Side-chain swaps in a minibinder against a DUF2018 domain-containing protein

The target is a DUF2018 domain-containing protein from Campylobacterales.

Target sequence: MTKEEMKNYAIKTIENMEDLRDDLARINLSSKLDILNENLRKIIDEKTIDQKEFFYLIEDLRDTIIDFHSYIFSELPN

Starting binder sequence: SNFLEEILKSGSPDELRSIYEAFFDILDEVDDVRAAFLSGSSDLEELVRKTIEIVDAFKVLAPYAFSYLKRRNSN

Predicted structure:
């Protein structure tokens, strides 16, 4: 294997690792949003509306949106 | 129309701006629900249903934003 071939392999490996990181972040976010919706729908379905639980869910949603913004915009070129 | 062409050309400050603006629109909606909840001025079930709509909107934005990152990284 030439030095140029080793360099290209290393570059491709780094790109694959970055793609995997982004895929895992996407899957983790999707799972979190599904859990948020499930918990919000429970509040409606149970008819015993828990104001404290709803407040925690709003704060969790807000934090999730902010973390997502930070993640997407931290990946911009420097 | 011209919007789609600009997205395809640029890859792109305009697409990134659209994602950025949609993010803040969604965050503003969350903050509106939060404010209405804290004021006690709105029906709680209505606020819960609105929050579900906001989560659904965010579920649409998020894949679009990840797709943008993937296309950018491929260049």

All structures and binding outcomes described here are computed predictions, not measurements.

The first variant applies L44W and L69A to the starting design, which serves as the parent until a variant improves on it. Binder L44 rests against target I49, Q51 and F54, and binder L69 against target I72 and E75. Predicted affinity declines from that of the parent. The tryptophan reaches no new partners, while the alanine only grazes target I72. Lost packing at position 69 is a plausible cost, although the bulkier residue at 44 may contribute.

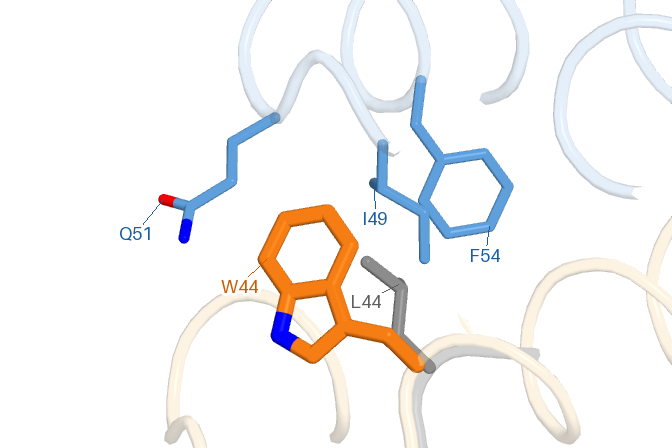
The L44W swap, with the old side chain in gray, the new one in orange and target I49, Q51 and F54 in blue. The close-ups each come from a single predicted structure, whose polar contacts are dashed; the text goes by what most predictions agree on, which may be fewer bonds.

The next variant combines L47I, A62M and F66D. Binder L47 touches target F54, A62 touches target F68, and F66 lies among target A25, R26, F68, Y71 and I72. The combination is predicted to be strongly unfavorable. The isoleucine keeps its partner and the methionine adds target L29, S30 and L33, but the aspartate makes only a salt bridge to target R26. Replacing a ring with a charge in a largely nonpolar site is the likeliest cause.

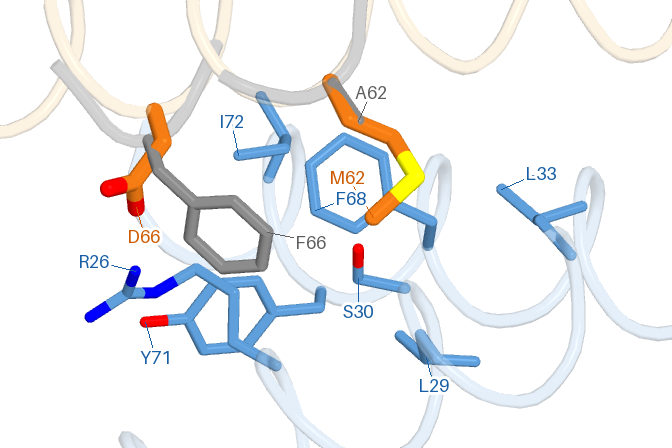
F66D and A62M beside target R26, L29, L33, F68, Y71 and I72.

F66Y changes the same ring and comes with A65I, at an alanine facing target F68 and I72. Computed binding is weakened relative to the parent. The isoleucine retains both neighbors. The tyrosine hydrogen-bonds to the backbone of target A25 and R26 but leaves Y71 and I72, suggesting that either its hydroxyl or the larger residue next to it displaces the ring.

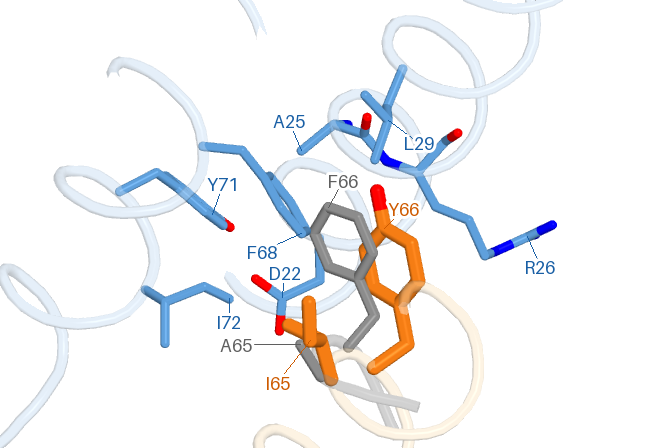
F66Y and A65I with target A25, R26, F68, Y71 and I72.

Y20R, L61W and R72M follow. Binder Y20 meets target H69 and F73, binder L61 has no stable partner, and binder R72 meets target P77. As modeled, the swaps appear to leave binding unaffected. The new arginine keeps only target F73, the tryptophan finds F68 and the methionine shifts to L76, so small gains and losses may cancel.

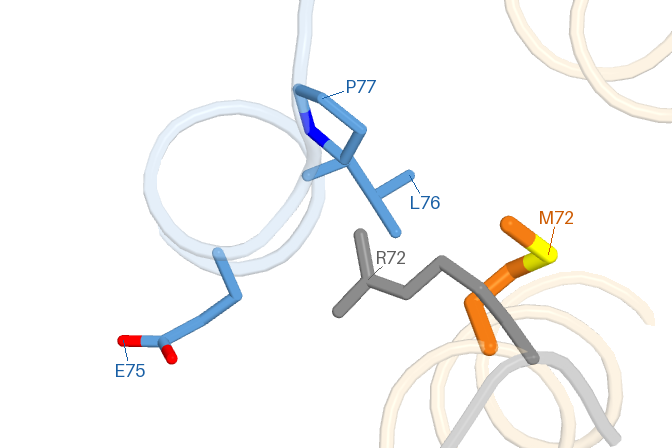
R72M near target E75, L76 and P77.

L44I and R72V replace the leucine beside target I49, Q51 and F54 and the arginine beside target P77. Under these swaps, predicted affinity holds steady. The isoleucine lets go of target F54 and the valine makes no lasting contact, which suggests that neither lost interaction is essential.

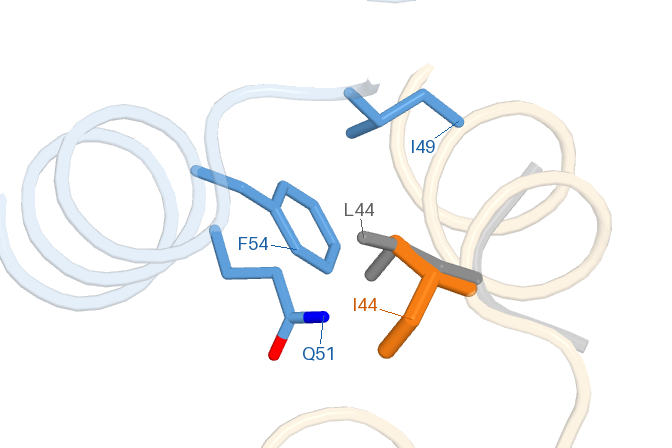
L44I with target I49, Q51 and F54.

Another variant carries L16W, V30W and L47M. In the parent, L16 contacts target F73 and L76, V30 contacts target L61 and R62, and L47 contacts target F54. In the prediction, the set appears to compromise binding severely. The binder cannot be placed reliably, so no contacts explain the result. A tryptophan may simply be too large where the valine sits, but that swap is not tested alone.

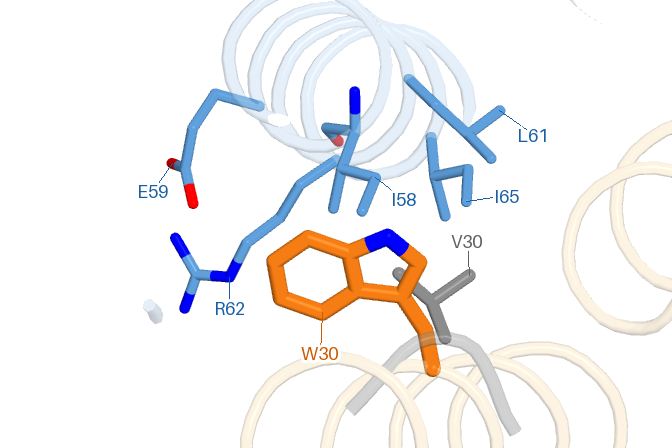
V30W among target I58, E59, L61, R62 and I65.

F24H and V33I alter marginal contacts: binder F24 only brushes target H69, and V33 brushes target F54 and I58. Predicted affinity shows no real departure from the parent. The histidine stays marginal, while the isoleucine settles against both its neighbors, apparently adding too little to matter.

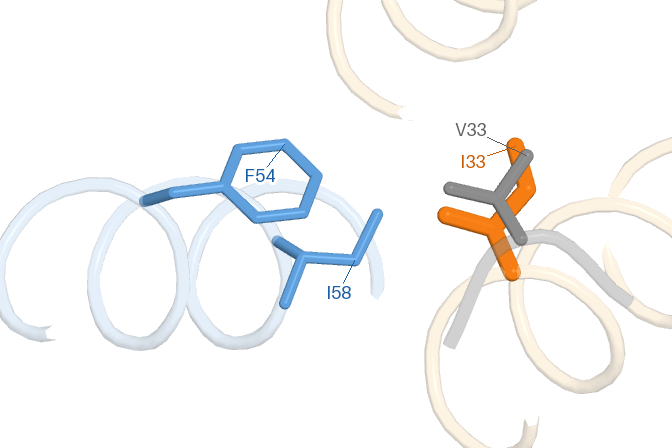
V33I next to target F54 and I58.

F23V and I26N replace a ring lying on target I65 and H69 and an isoleucine at the fringe of target I65. The pair has essentially no computed effect. The valine contacts target F68 and H69, and the asparagine remains peripheral. This stretch of the binder's second helix seems not to need large nonpolar side chains.

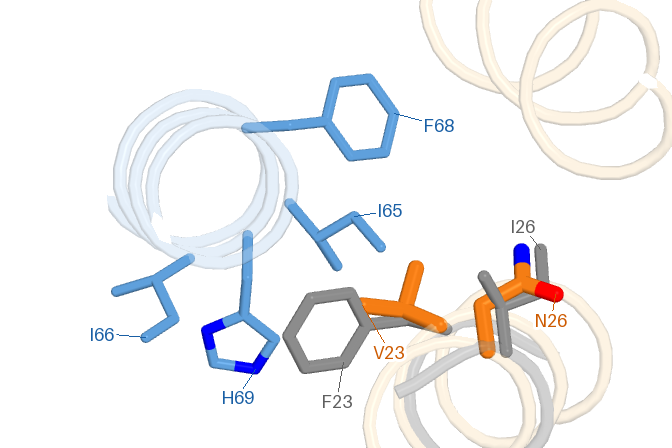
F23V and I26N facing target I65, I66, F68 and H69.

T51L, A65S and R72V all fall on the binder's third helix, where T51 touches target L40 and F54, A65 touches target F68 and I72, and R72 touches target P77. Binding is predicted to be about unchanged relative to the parent. The leucine extends to target I58 and L61, and the other two keep their partners. The added packing brings no evident net benefit in this combination.

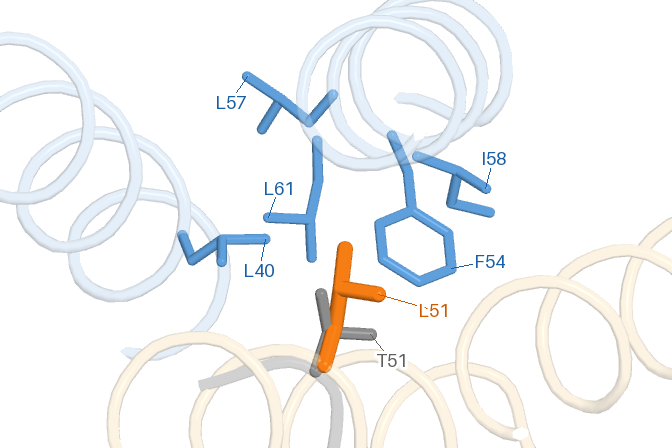
T51L among target L40, F54, L57, I58 and L61.

I26A and L27A trim the isoleucine that skims target I65 and the leucine that covers target I65 and I66. The modeled pair appears to leave binding unaffected. Both alanines make only faint contact with target I65, so the original side chains probably contribute little.

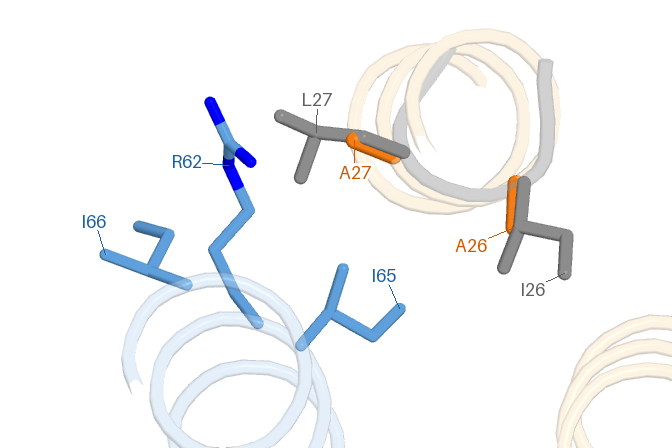
L27A and I26A opposite target R62, I65 and I66.

L44M and N73R lie at opposite ends of the third helix. Binder L44 sits against target I49, Q51 and F54, while N73 hardly reaches target D22. Under these swaps, predicted affinity goes up, and the variant becomes the parent. The arginine forms salt bridges with target E18, D22 and E75, despite the like charge of R21 nearby. The methionine keeps only target I49 and Q51, so charge pairing with the acidic patch is the likelier source of the gain, though the swaps are not separated.

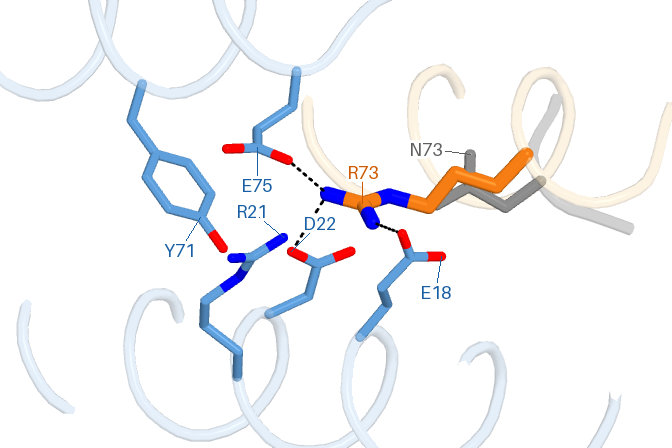
N73R with target E18, R21, D22, Y71 and E75.

D56N, A62R and A65R are made on this new parent. Here binder D56 hydrogen-bonds to target N37 and pairs with target R41, A62 grazes target L29, and A65 rests on target I72. The computation suggests that the swaps badly compromise binding. No reliable bound arrangement emerges to explain why. Long, charged side chains may fit poorly against the nonpolar surface, and neutralizing the aspartate would also remove its salt bridge.

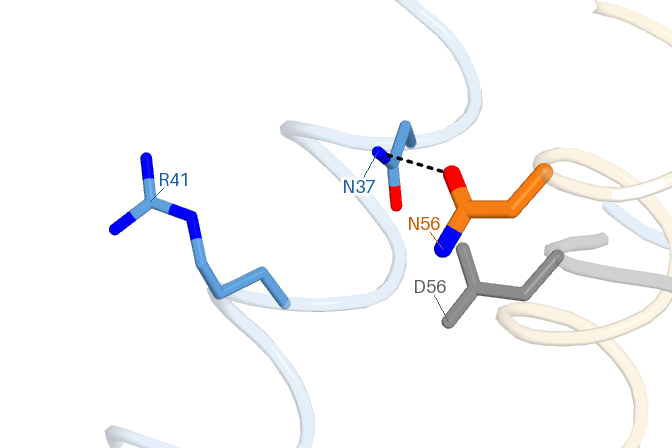
D56N beside target N37 and R41.

F37Y and V48P change a ring that contacts target Q51, F54, F55 and I58 and a valine that contacts target L40, I44, I49 and F54. Expected affinity stays close to that of the parent. The tyrosine gives up target I58 but hydrogen-bonds to the Q51 backbone, and the proline lies against target I43, I44 and F54. Proline usually disrupts helices, and may be tolerated here because it is near the start of one.

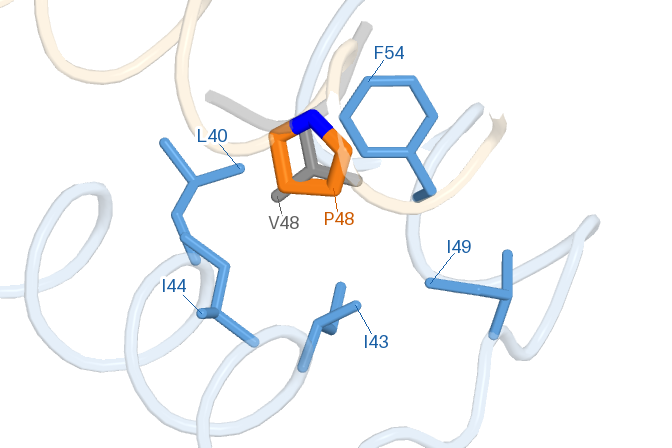
V48P with target L40, I43, I44, I49 and F54.

Y20D, T51L and R72A come next. In this parent, Y20 only skims target H69 and F73, T51 touches target L40 and F54, and R72 lies on target L76 and P77, hydrogen-bonding to the latter's backbone. The combination is predicted to be favorable and becomes the parent. The aspartate hydrogen-bonds to target H69 and touches F73, the leucine adds target I58 and L61, and the alanine keeps target P77. Fuller nonpolar packing and the new hydrogen bond may both help. Since T51L also appears in an earlier neutral variant, it cannot take the credit alone.

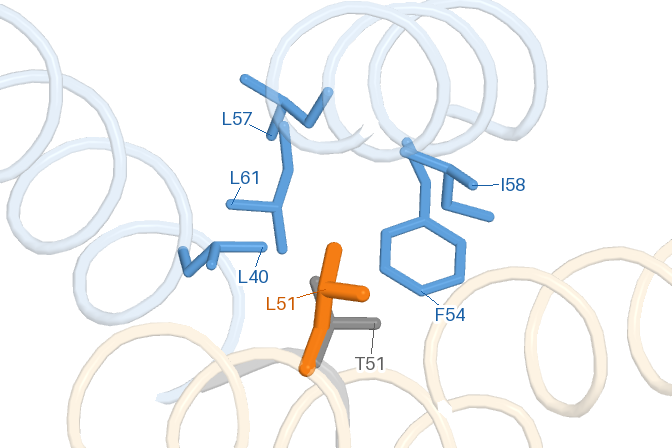
T51L surrounded by target L40, F54, L57, I58 and L61.

The following variant introduces V55I, F58L and Y68F. Binder V55 meets target L33, N37 and L61, binder F58 meets target L29, L33, I65 and F68, and binder Y68 meets target L76. Computed binding is about unchanged relative to the parent. The isoleucine adds target L36, the leucine loses target L29 and I65, and the phenylalanine keeps target L76. These sites seem to accept modest changes among nonpolar side chains.

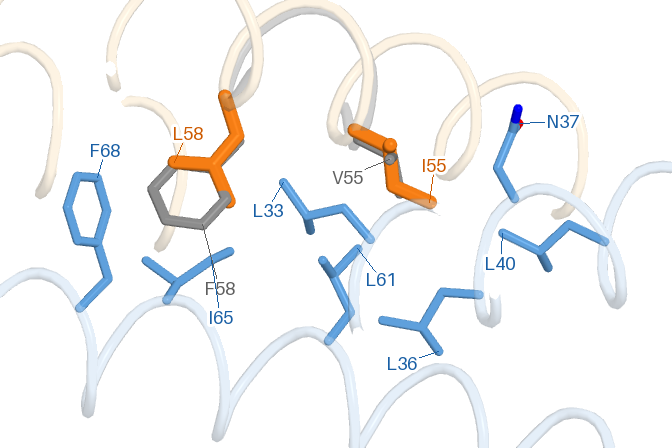
V55I and F58L against target L33, L36, N37, L61, I65 and F68.

M44L and R73T replace the methionine on target I49 and F54 and the arginine bridging target E18, D22 and E75. As modeled, the pair appears to impair binding. The leucine touches only target Q51, and the threonine loses the salt bridges, just brushing target E75 and P77. This supports a role for the arginine's charge, although position 44 again changes with it.

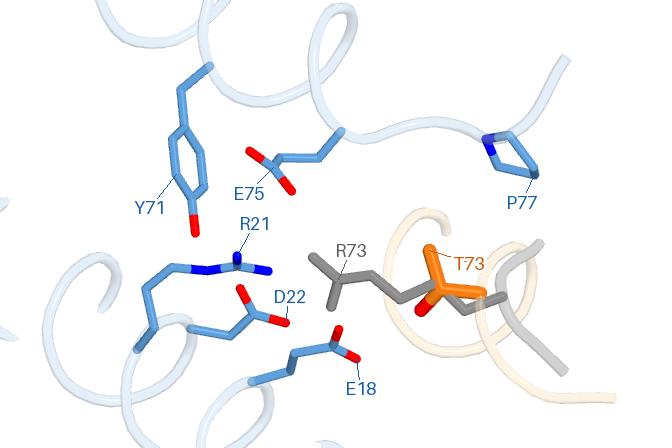
R73T near target E18, R21, D22, E75 and P77.

V55L and F66N alter the valine on target L33, N37 and L61 and the ring that now contacts target D22, A25, R26, F68 and I72. Under these swaps, predicted affinity goes down sharply. The leucine trades target L33 for L36, while the asparagine scarcely reaches target F68, Y71 and I72. As with F66D, the loss probably reflects a small polar residue failing to fill the ring's site.

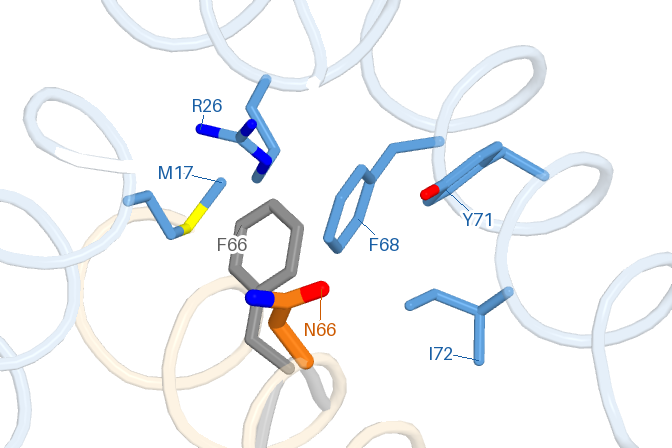
F66N with target M17, R26, F68, Y71 and I72, the parent binder overlaid on the new pose.

L27F and L38F put rings in place of leucines that touch target I66 and F55, respectively. In the prediction, the pair appears to be neutral. Binder F27 spreads across target R62, I65 and I66, and binder F38 stays on target F55. Together with the earlier alanine, this suggests that size matters little at position 27.

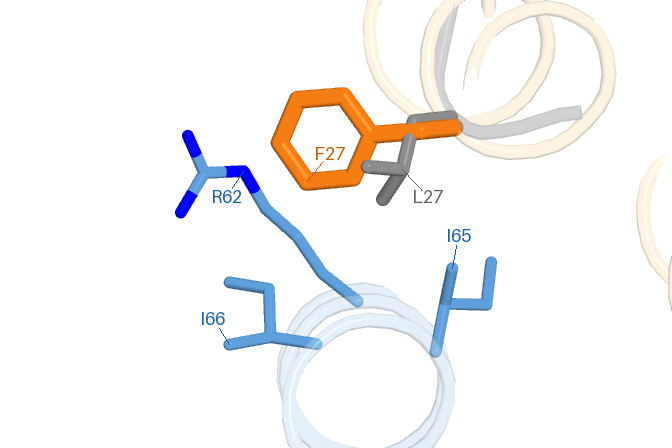
L27F beside target R62, I65 and I66.

R49M, K59V and A72L are tried together. Binder R49 touches target I44, K59 lies on target L33 and forms a salt bridge with target D34, and A72 touches target P77. Predicted affinity declines from that of the parent. The leucine keeps its partner, but the methionine now meets target M6 and Y9, and the valine target N16 and M17. These different partners suggest a rearranged complex, perhaps encouraged by the lost salt bridge and the added nonpolar surface.

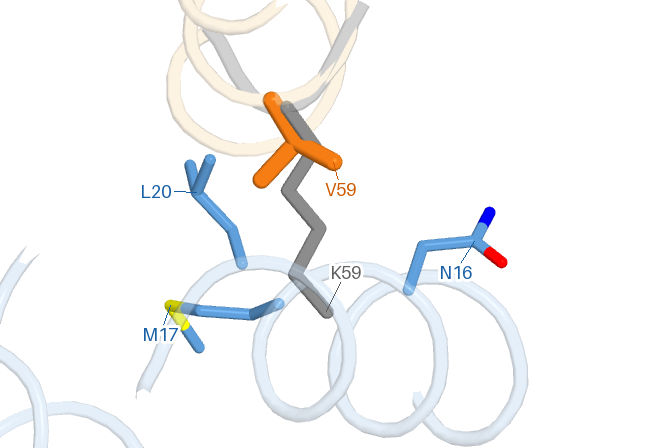
K59V with target N16, M17 and L20, the parent binder overlaid on the new pose.

The best design overall carries L44M and N73R together with Y20D, T51L and R72A. It is predicted to bind better than the starting design, and its interface is modeled with confidence.

Final binder sequence: SNFLEEILKSGSPDELRSIDEAFFDILDEVDDVRAAFLSGSSDMEELVRKLIEIVDAFKVLAPYAFSYLKRARSN

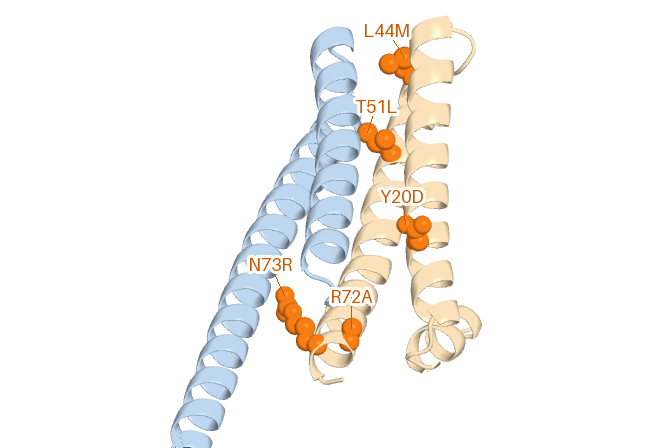
The final complex, with the target in pale blue, the binder in pale orange and the side chains that differ from the start as orange spheres.

The predictions favor a binder that lays two helices along the target's long nonpolar surface. Binder F37, V48, L51 and V55 together cover target L40, F54, I58 and L61, while binder F58 and F66 meet the region around target F68. These positions suit hydrophobic side chains, and most tolerate some variation. Position 66 appears the most demanding: every variant that replaces its phenylalanine, even with tyrosine, is predicted to bind less well, though each carries other swaps.

Around this core, the predictions favor complementary polar groups, most notably an arginine at binder position 73 for target E18, D22 and E75. The best design also pairs binder D20, D31, R34 and K59 with target H69, R62, E59 and D34, respectively, and keeps alanine at 62 and 65 and leucine at 69. Binder positions 23, 26 and 27 appear permissive. The changes to avoid, all inferred from combined swaps, are small polar residues at 66 or 73, arginines at 62 and 65, tryptophans at 16 and 30, trimming 69 while enlarging 44, and nonpolar replacements for the charges at 49 and 59.